Nanobody recognition of a DUF302 protein

The target is a DUF302 domain-containing protein from Hymenobacter coccineus, or possibly one domain of it. Its binding site combines a short helical stretch with neighbouring strands and loops.

Target sequence: MGLLHTTAADLPHFVLAHAKVMAMVVRAESAAGARLRPVFEQFATNRAYAGITFVWLPAADAAPAGPLLTAPFFCTFAQGQLVYSDTLTTEQQVRGVLHALHAHG

Starting nanobody sequence: QVQLQESGGGLVQAGGSLRLSCAASGSIASFLLVGWYRQAPGKLRELVAAITSDGSITYADSVKGRFTISRDNAKNTVYLQMNSLKAEDTAVYYCNAFVLGADGIKTYWGQGTQVTVSS

The predicted pose of the binder on its target:
């Protein structure tokens, strides 16, 4: 399925339409965001995760309040419900959250 | 912090109607999604109906045609009109909201309201 580009306004539609959703939310340009975008794209094309819908979206509304708040945050949803949301800066962190979502009953 | 309070639950005969209300402490117009979920004893919590920020509505197949979700942004309240109630609709009904914050998406749950449908 690949990485889908969406918006904050449209994100709920993916959440309600798909059993498992993982979203990368980008607030501003950051080194972590630039590094993690191609990693997230690779996960989105990996057949092992075919049951997960991967989306990318800009966060259009708030100015960053510091270096950590400029890094992307990631959210996971299962069965229309939020499972995880936090700022992540490393591939290992993103993979860990992805694996937890993949294993989610 | 967003607080959600459900009301309107109770005991009703099969075929009857109830209207649930979910009052929010914040502006519901700014929420990404507000929805009703339910959990029966021994079952997983499931989506019943949701309204997205753009006004789009989704229903679970089991309630389509019988339940109607609506919102009143001025009162910061979301409603679930439940008609033609069946025994299988018996559950605790929860209101839930997704809110996009500066540091992530937050979810808020109410404490629930019991709906019991008798035969």
């Amino acid at each position: 399925m690949g990485l889908l580009h969406t918006t904050a306004a449209d994100l709920p539609h993916f959440v309600l339409a798909h059993a498992k959703v993982m979203a990368m939310v980008v607030r501003a340009e950051s080194a972590a965001g630039a590094r993690l975008r191609p990693v997230f794209e690779q996960f989105a094309t990996n057949r092992a995760y075919a049951g997960i819908t991967f989306v990318w979206l800009p966060a259009a509304d708030a100015a960053p309040a510091g270096p950590l708040l400029t890094a992307p945050f990631f959210c996971t949803f299962a069965q229309g419900q939020l499972v995880y949301s936090d700022t992540l800066t490393t591939e290992q962190q993103v993979r860990g959250v992805l694996h937890a979502l993949h294993a989610h009953g | 912090q967003v607080q959600l309070q459900e009301s309107g639950g109770g005991l009703v005969q099969a075929g009857g109607s109830l209207r649930l209300s979910c009052a929010a402490s914040g502006s519901i117009a700014s929420f990404l999604l507000v929805g009703w979920y339910r959990q029966a004893p021994g079952k997983l919590r499931e989506l019943v109906a949701a309204i997205t920020s753009d006004g789009s509505i989704t229903y679970a197949d089991s309630v389509k045609g019988r339940f109607t979700i609506s919102r009143d942004n001025a009162k910061n309240t979301v409603y679930l009109q439940m008609n033609s109630l069946k025994a299988e609709d018996t559950a605790v009904y929860y209101c839930n909201a997704f809110v996009l914050g500066a540091d992530g998406i937050k979810t808020y749950w109410g404490q629930g309201t019991q709906v019991t449908v008798s035969s």

Residues are numbered sequentially along each chain, not by an antibody scheme. All structures and outcomes here are computed predictions, untested by experiment.

At the start, the nanobody's CDR1 and CDR2 loops meet target helix residues P12, H13 and L16. Its framework residues Y37 and R45 hydrogen-bond to the target at G80 and Q81, while CDR3 lies across target strand residues F73, C75, F77, L82 and S85. Every mutation is made in the binder, on the best design so far, called the baseline.

1. The T52Y variant is predicted to bind far less strongly than the baseline. In CDR2, the threonine rests against target P12 and H13; with tyrosine, no reliable bound arrangement emerges. The aromatic ring is probably too large for the space beside the helix, and the mutation is discarded.

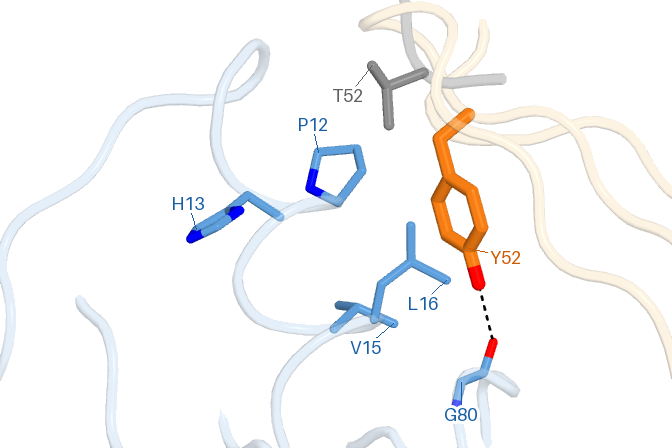
T52Y beside target P12, H13, V15 and L16, with the old side chain gray, the new one orange and target residues blue. These views use one predicted model apiece and draw its polar contacts as dashes; the text counts only contacts that most of the models share.

2. Relative to the baseline, T52V is predicted to bind better. Valine touches the same target residues, P12 and H13, and is close to threonine in size, with a methyl group replacing the hydroxyl. A wholly nonpolar side chain plausibly suits the proline ring better. T52V joins the baseline.

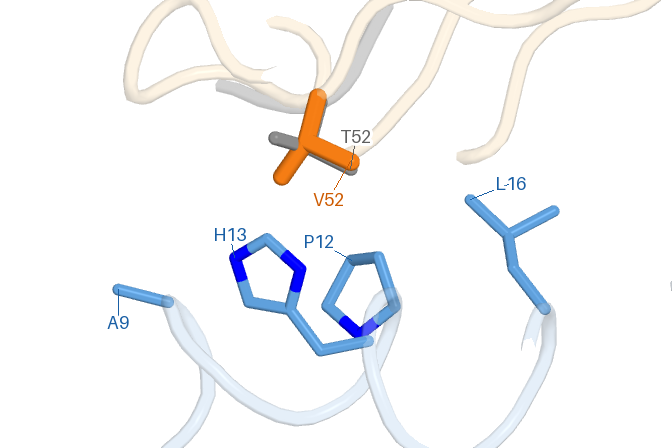
T52V beside target A9, P12, H13 and L16.

3. Against the target, the G101S variant is expected to perform on par with the baseline. This CDR3 glycine only grazes target R27 and F73, and serine makes no lasting contact, so little seems to be gained or lost. Glycine stays.

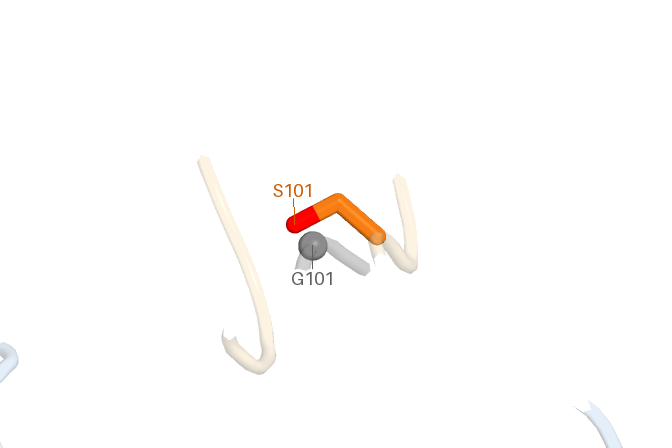
G101S, with no target residue near enough to draw.

4. Versus the baseline, I57T+F98Y is predicted to be the weaker binder. Position 57 in CDR2 has no steady contact before or after. In CDR3, F98 lies against target V15, F77 and Q81; tyrosine keeps F77, adds L82 and hydrogen-bonds to the target backbone at G80 and L82. Binder L100 gains target A8, while binder Y37 loses its packing against G80. The new bonds may not repay the lost packing, though I57T could also contribute. Neither mutation is kept.

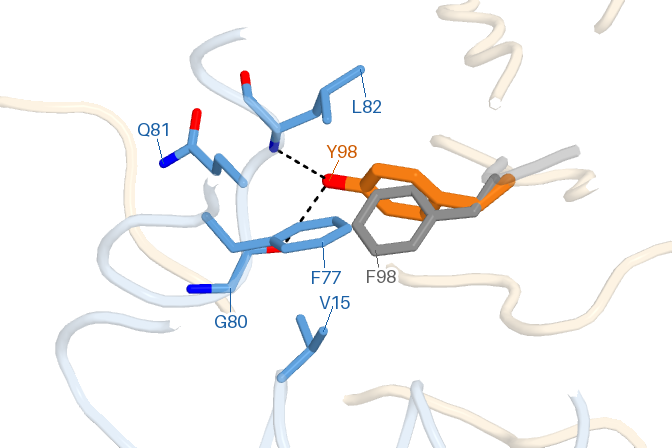
F98Y among target V15, F77, G80, Q81 and L82.

5. The T107D variant is computed to bind about as strongly as the baseline. Threonine and aspartate both touch target L82 from this CDR3 position, which suggests a contact exposed enough to tolerate a negative charge. The baseline is unchanged.

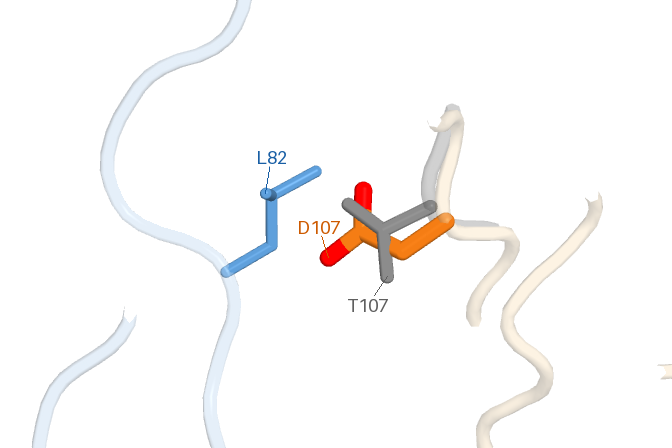
T107D beside target L82.

6. Relative to the baseline, D103I+T107K is predicted to bind far worse. In CDR3, D103 skims target R27, F73, D86 and T87, whereas isoleucine reaches target L69. K107 retains the contact with target L82 and hydrogen-bonds to its backbone. Binder S53 gains a bond to target A9, but binder Y37, A50 and F98 lose packing against target G80, L16 and V15, respectively. These scattered losses suggest a poorer overall fit that cannot be assigned to either mutation. Both are dropped.

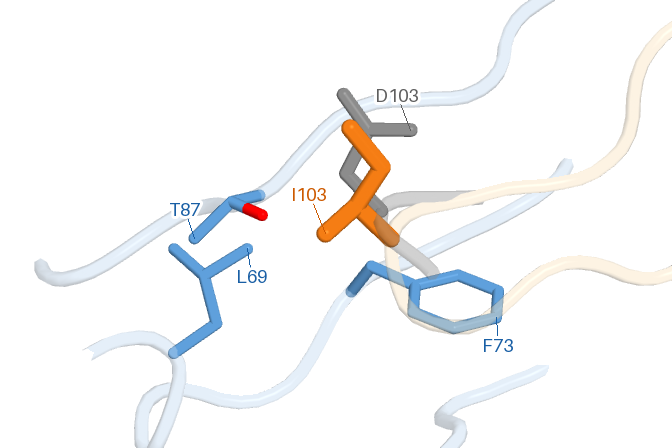
D103I with target L69, F73 and T87.

7. Against the target, the V52W variant is expected to perform far worse than the baseline. Valine fits against target P12 and H13, while the tryptophan variant cannot be placed with confidence. As with tyrosine, excess bulk is the likely cause, and valine remains.

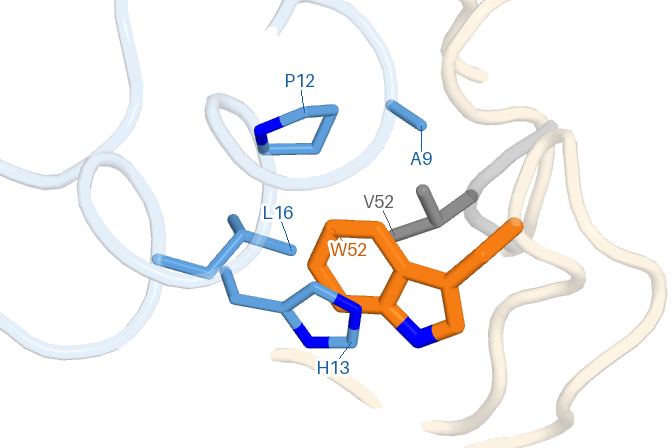
V52W beside target A9, P12, H13 and L16.

8. Versus the baseline, the G104R variant is predicted to be the stronger binder. The CDR3 glycine hardly reaches target F73 and S85; arginine lies along target S85 and D86 and forms a salt bridge with the latter. The backbone of binder D103 also bonds to target T87, and binder I105 gains target F73. Pairing opposite charges at a little-used position plausibly explains the gain. G104R joins T52V in the baseline.

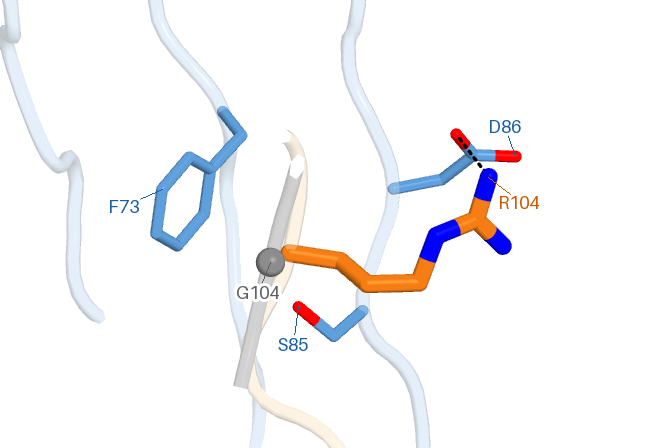
G104R with target F73, S85 and D86.

9. The L33Y+F98Y variant is computed to bind far less strongly than the baseline. In CDR1, Y33 keeps leucine's contacts with target P12 and L16. Y98 holds target F77 and bonds to the G80 backbone but gives up V15 and Q81, and binder Y37 again loses its packing on G80. Either crowding at the helix or burial of a hydroxyl could be responsible. Neither mutation is retained.

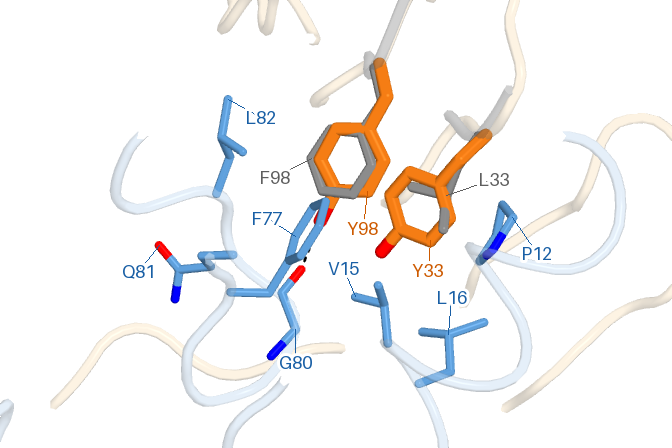
L33Y+F98Y among target P12, V15, L16, F77 and G80.

10. Relative to the baseline, L32N is predicted to bind worse. Both side chains at this CDR1 position only brush target A8 and P12. Elsewhere, binder F98 trades target Q81 for P12, binder L100 and I105 gain target A8 and F77, and binder D103 loses its bond to target T87. These mixed changes do not clearly explain the decline. The baseline stands.

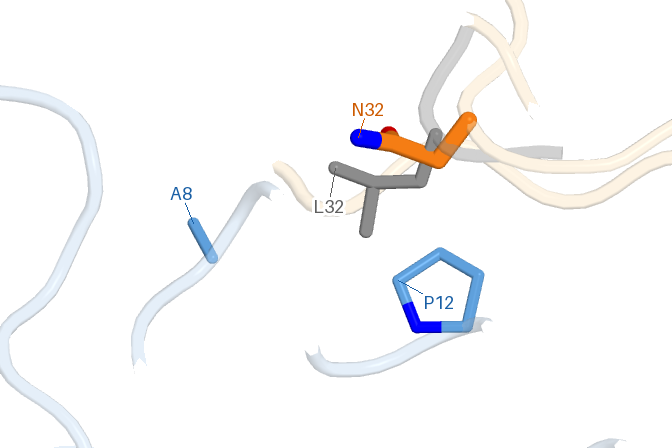
L32N beside target A8 and P12.

11. Against the target, the L33W variant is expected to perform far worse than the baseline. Leucine spans target P12 and L16; tryptophan exchanges L16 for V15, and binder F98 picks up target L82. Taken with the variant containing L33Y, this suggests that the helix accommodates an aliphatic side chain here better than a large ring. Leucine stays.

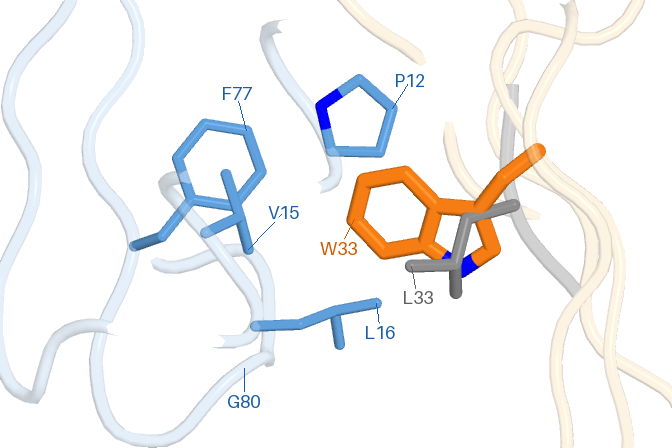
L33W among target P12, V15, L16 and F77.

12. Versus the baseline, V52T+F98Y is predicted to be much the weaker binder. Threonine at 52 keeps target P12 but loses H13. Y98 exchanges target V15 for L82 and bonds to the G80 and L82 backbone, while binder Y37 loses its G80 packing. Reversing a favorable mutation probably accounts for part of the cost, but tyrosine's share is not isolated. Both are discarded.

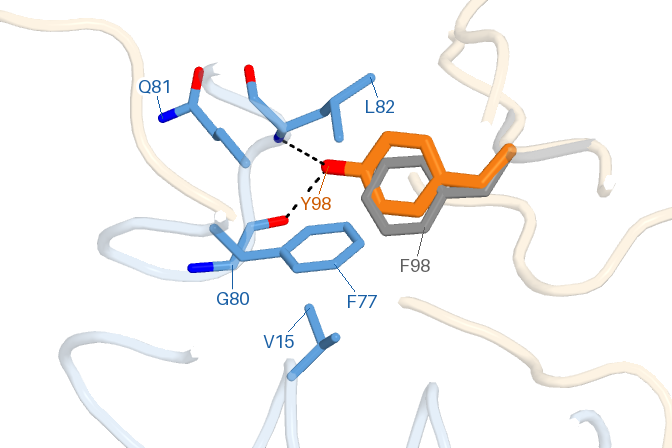
F98Y with target V15, F77, G80, Q81 and L82.

13. The F98W variant is computed to bind about as strongly as the baseline. Tryptophan retains target V15 and F77 and reaches P12 in place of Q81. Binder S56 gains a hydrogen bond to target H13, while binder Y37, A50 and I105 lose packing on target G80, L16 and L82. Gains and losses appear to cancel, so the lost Y37 contact alone is unlikely to explain the F98Y variants. The baseline is unchanged.

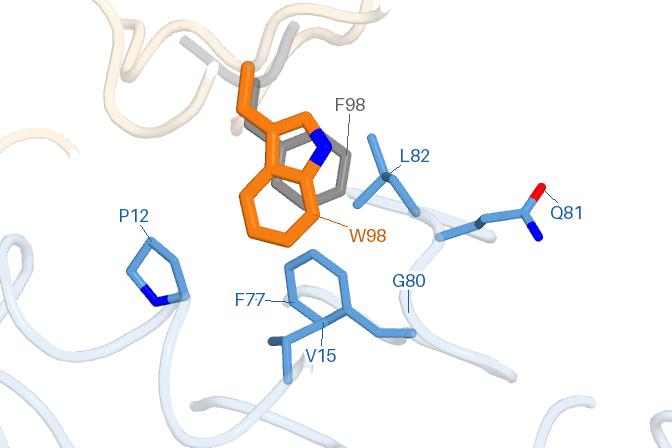
F98W among target P12, V15, F77 and Q81.

14. Relative to the baseline, L100Q is predicted to bind worse. This CDR3 leucine rests on target F73, whereas glutamine meets target A62 and the nanobody sits differently on the target. A polar amide probably cannot replace the hydrophobic contact that helps position the loop. Leucine is retained.

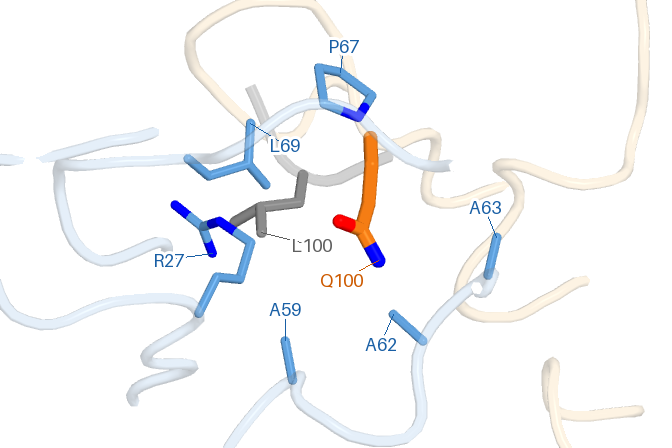
L100Q, with the old binder laid onto the new pose, near target R27, A62, P67 and L69.

15. Against the target, L32N+T107N is expected to perform on par with the baseline. Where leucine made only a glancing contact, N32 hydrogen-bonds to the backbone of target A8, and N107 preserves the contact with target L82. Binder L100, I105 and W109 gain packing, while binder F98 and R104 lose some and D103 loses its bond to target T87. T107N appears to offset the cost of L32N, but the pair is not adopted.

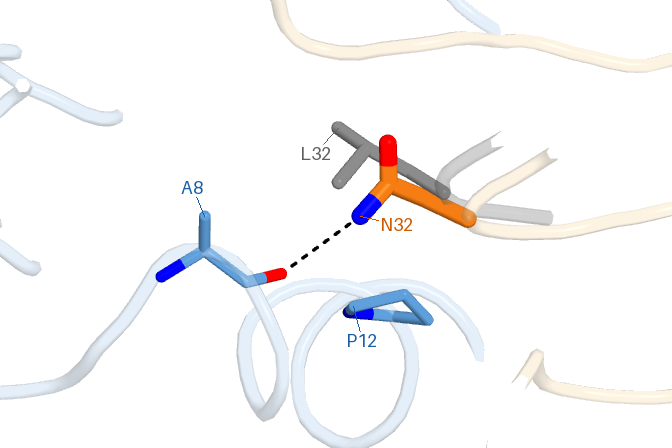
L32N with target A8 and P12.

16. Versus the baseline, L32R+I105N is predicted to be by far the weaker binder. L32 is peripheral, but I105 in CDR3 nestles against target F73, C75 and L82, with its backbone bonded to target S85. The variant yields no dependable complex. Placing an amide in that hydrophobic patch is a plausible cause, although the arginine may contribute. Both mutations are dropped.

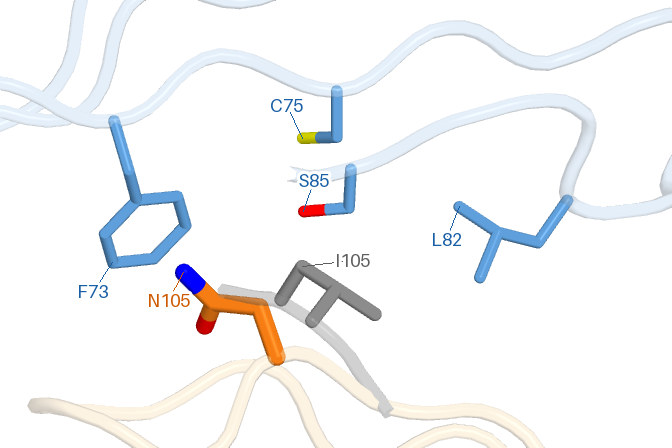
I105N, with the variant laid onto the earlier design's pose, beside target F73, C75, L82 and S85.

17. The L32N+F98W variant is computed to bind more strongly than the baseline. N32 replaces a faint contact with a hydrogen bond to the backbone of target A8. W98 keeps target F77 and exchanges V15 and Q81 for L11 and P12. Binder L100 and I105 gain target A8 and F77; binder D103 loses its bond to target T87, and R104 loses packing on target D86 but keeps the salt bridge. On this same baseline, L32N alone is unfavorable and F98W alone is neutral, so the two appear to cooperate, perhaps by settling against the helix together. Both enter the baseline.

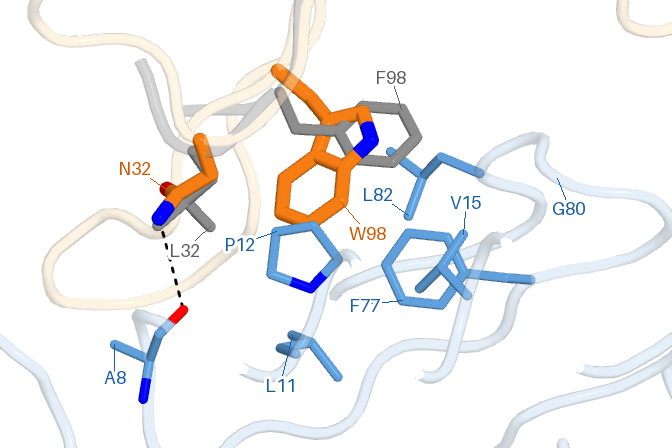
L32N+F98W among target A8, L11, P12, V15 and F77.

18. Relative to the baseline, T58H is predicted to bind about the same. In CDR2, histidine turns a marginal touch on target L16 into packing, and binder R104 regains its packing on target D86. The added contacts bring no evident benefit, and threonine stays.

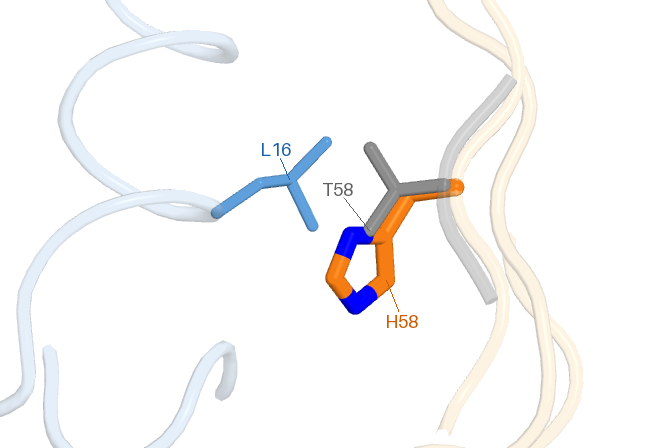
T58H beside target L16.

The best design overall is L32N+T52V+F98W+G104R. It is predicted to bind far better than the starting nanobody, and its interface is modelled with confidence.

Final sequence: QVQLQESGGGLVQAGGSLRLSCAASGSIASFNLVGWYRQAPGKLRELVAAIVSDGSITYADSVKGRFTISRDNAKNTVYLQMNSLKAEDTAVYYCNAWVLGADRIKTYWGQGTQVTVSS

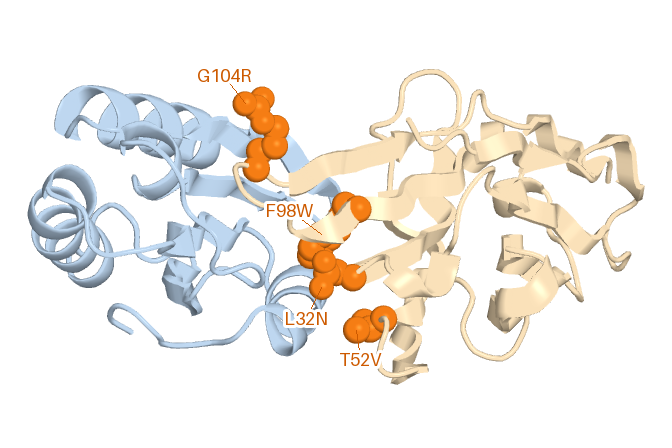
The final complex, with the target pale blue, the binder pale orange and the side chains that differ from the start as orange spheres.

The predictions favor a closely fitted hydrophobic center. Against target P12, H13 and L16, the binder does best with modest aliphatic side chains, leucine at 33 and valine at 52. An aromatic residue at binder position 98 bridges the helix and target F77, with tryptophan preferred when paired with asparagine at 32. Binder L100 and I105 cover the nonpolar strand surface formed by target F73, C75, F77 and L82.

Around that center, the favored design places polar contacts, notably arginine at 104 opposite target D86 and N32 against the backbone of target A8. It also retains hydrogen bonds from binder Y37, R45, D54 and A102 to target G80, Q81, H13 and R27, though no variant mutates those positions. The changes tried alone at binder positions 58, 101 and 107 make little difference.

The predictions argue against large rings at binder positions 33 and 52 and a polar replacement at 100. F98Y, L32R+I105N and D103I+T107K are also best avoided, although the evidence for each comes only from double mutations. Extra hydrogen bonds on this surface do not reliably make up for disturbed packing.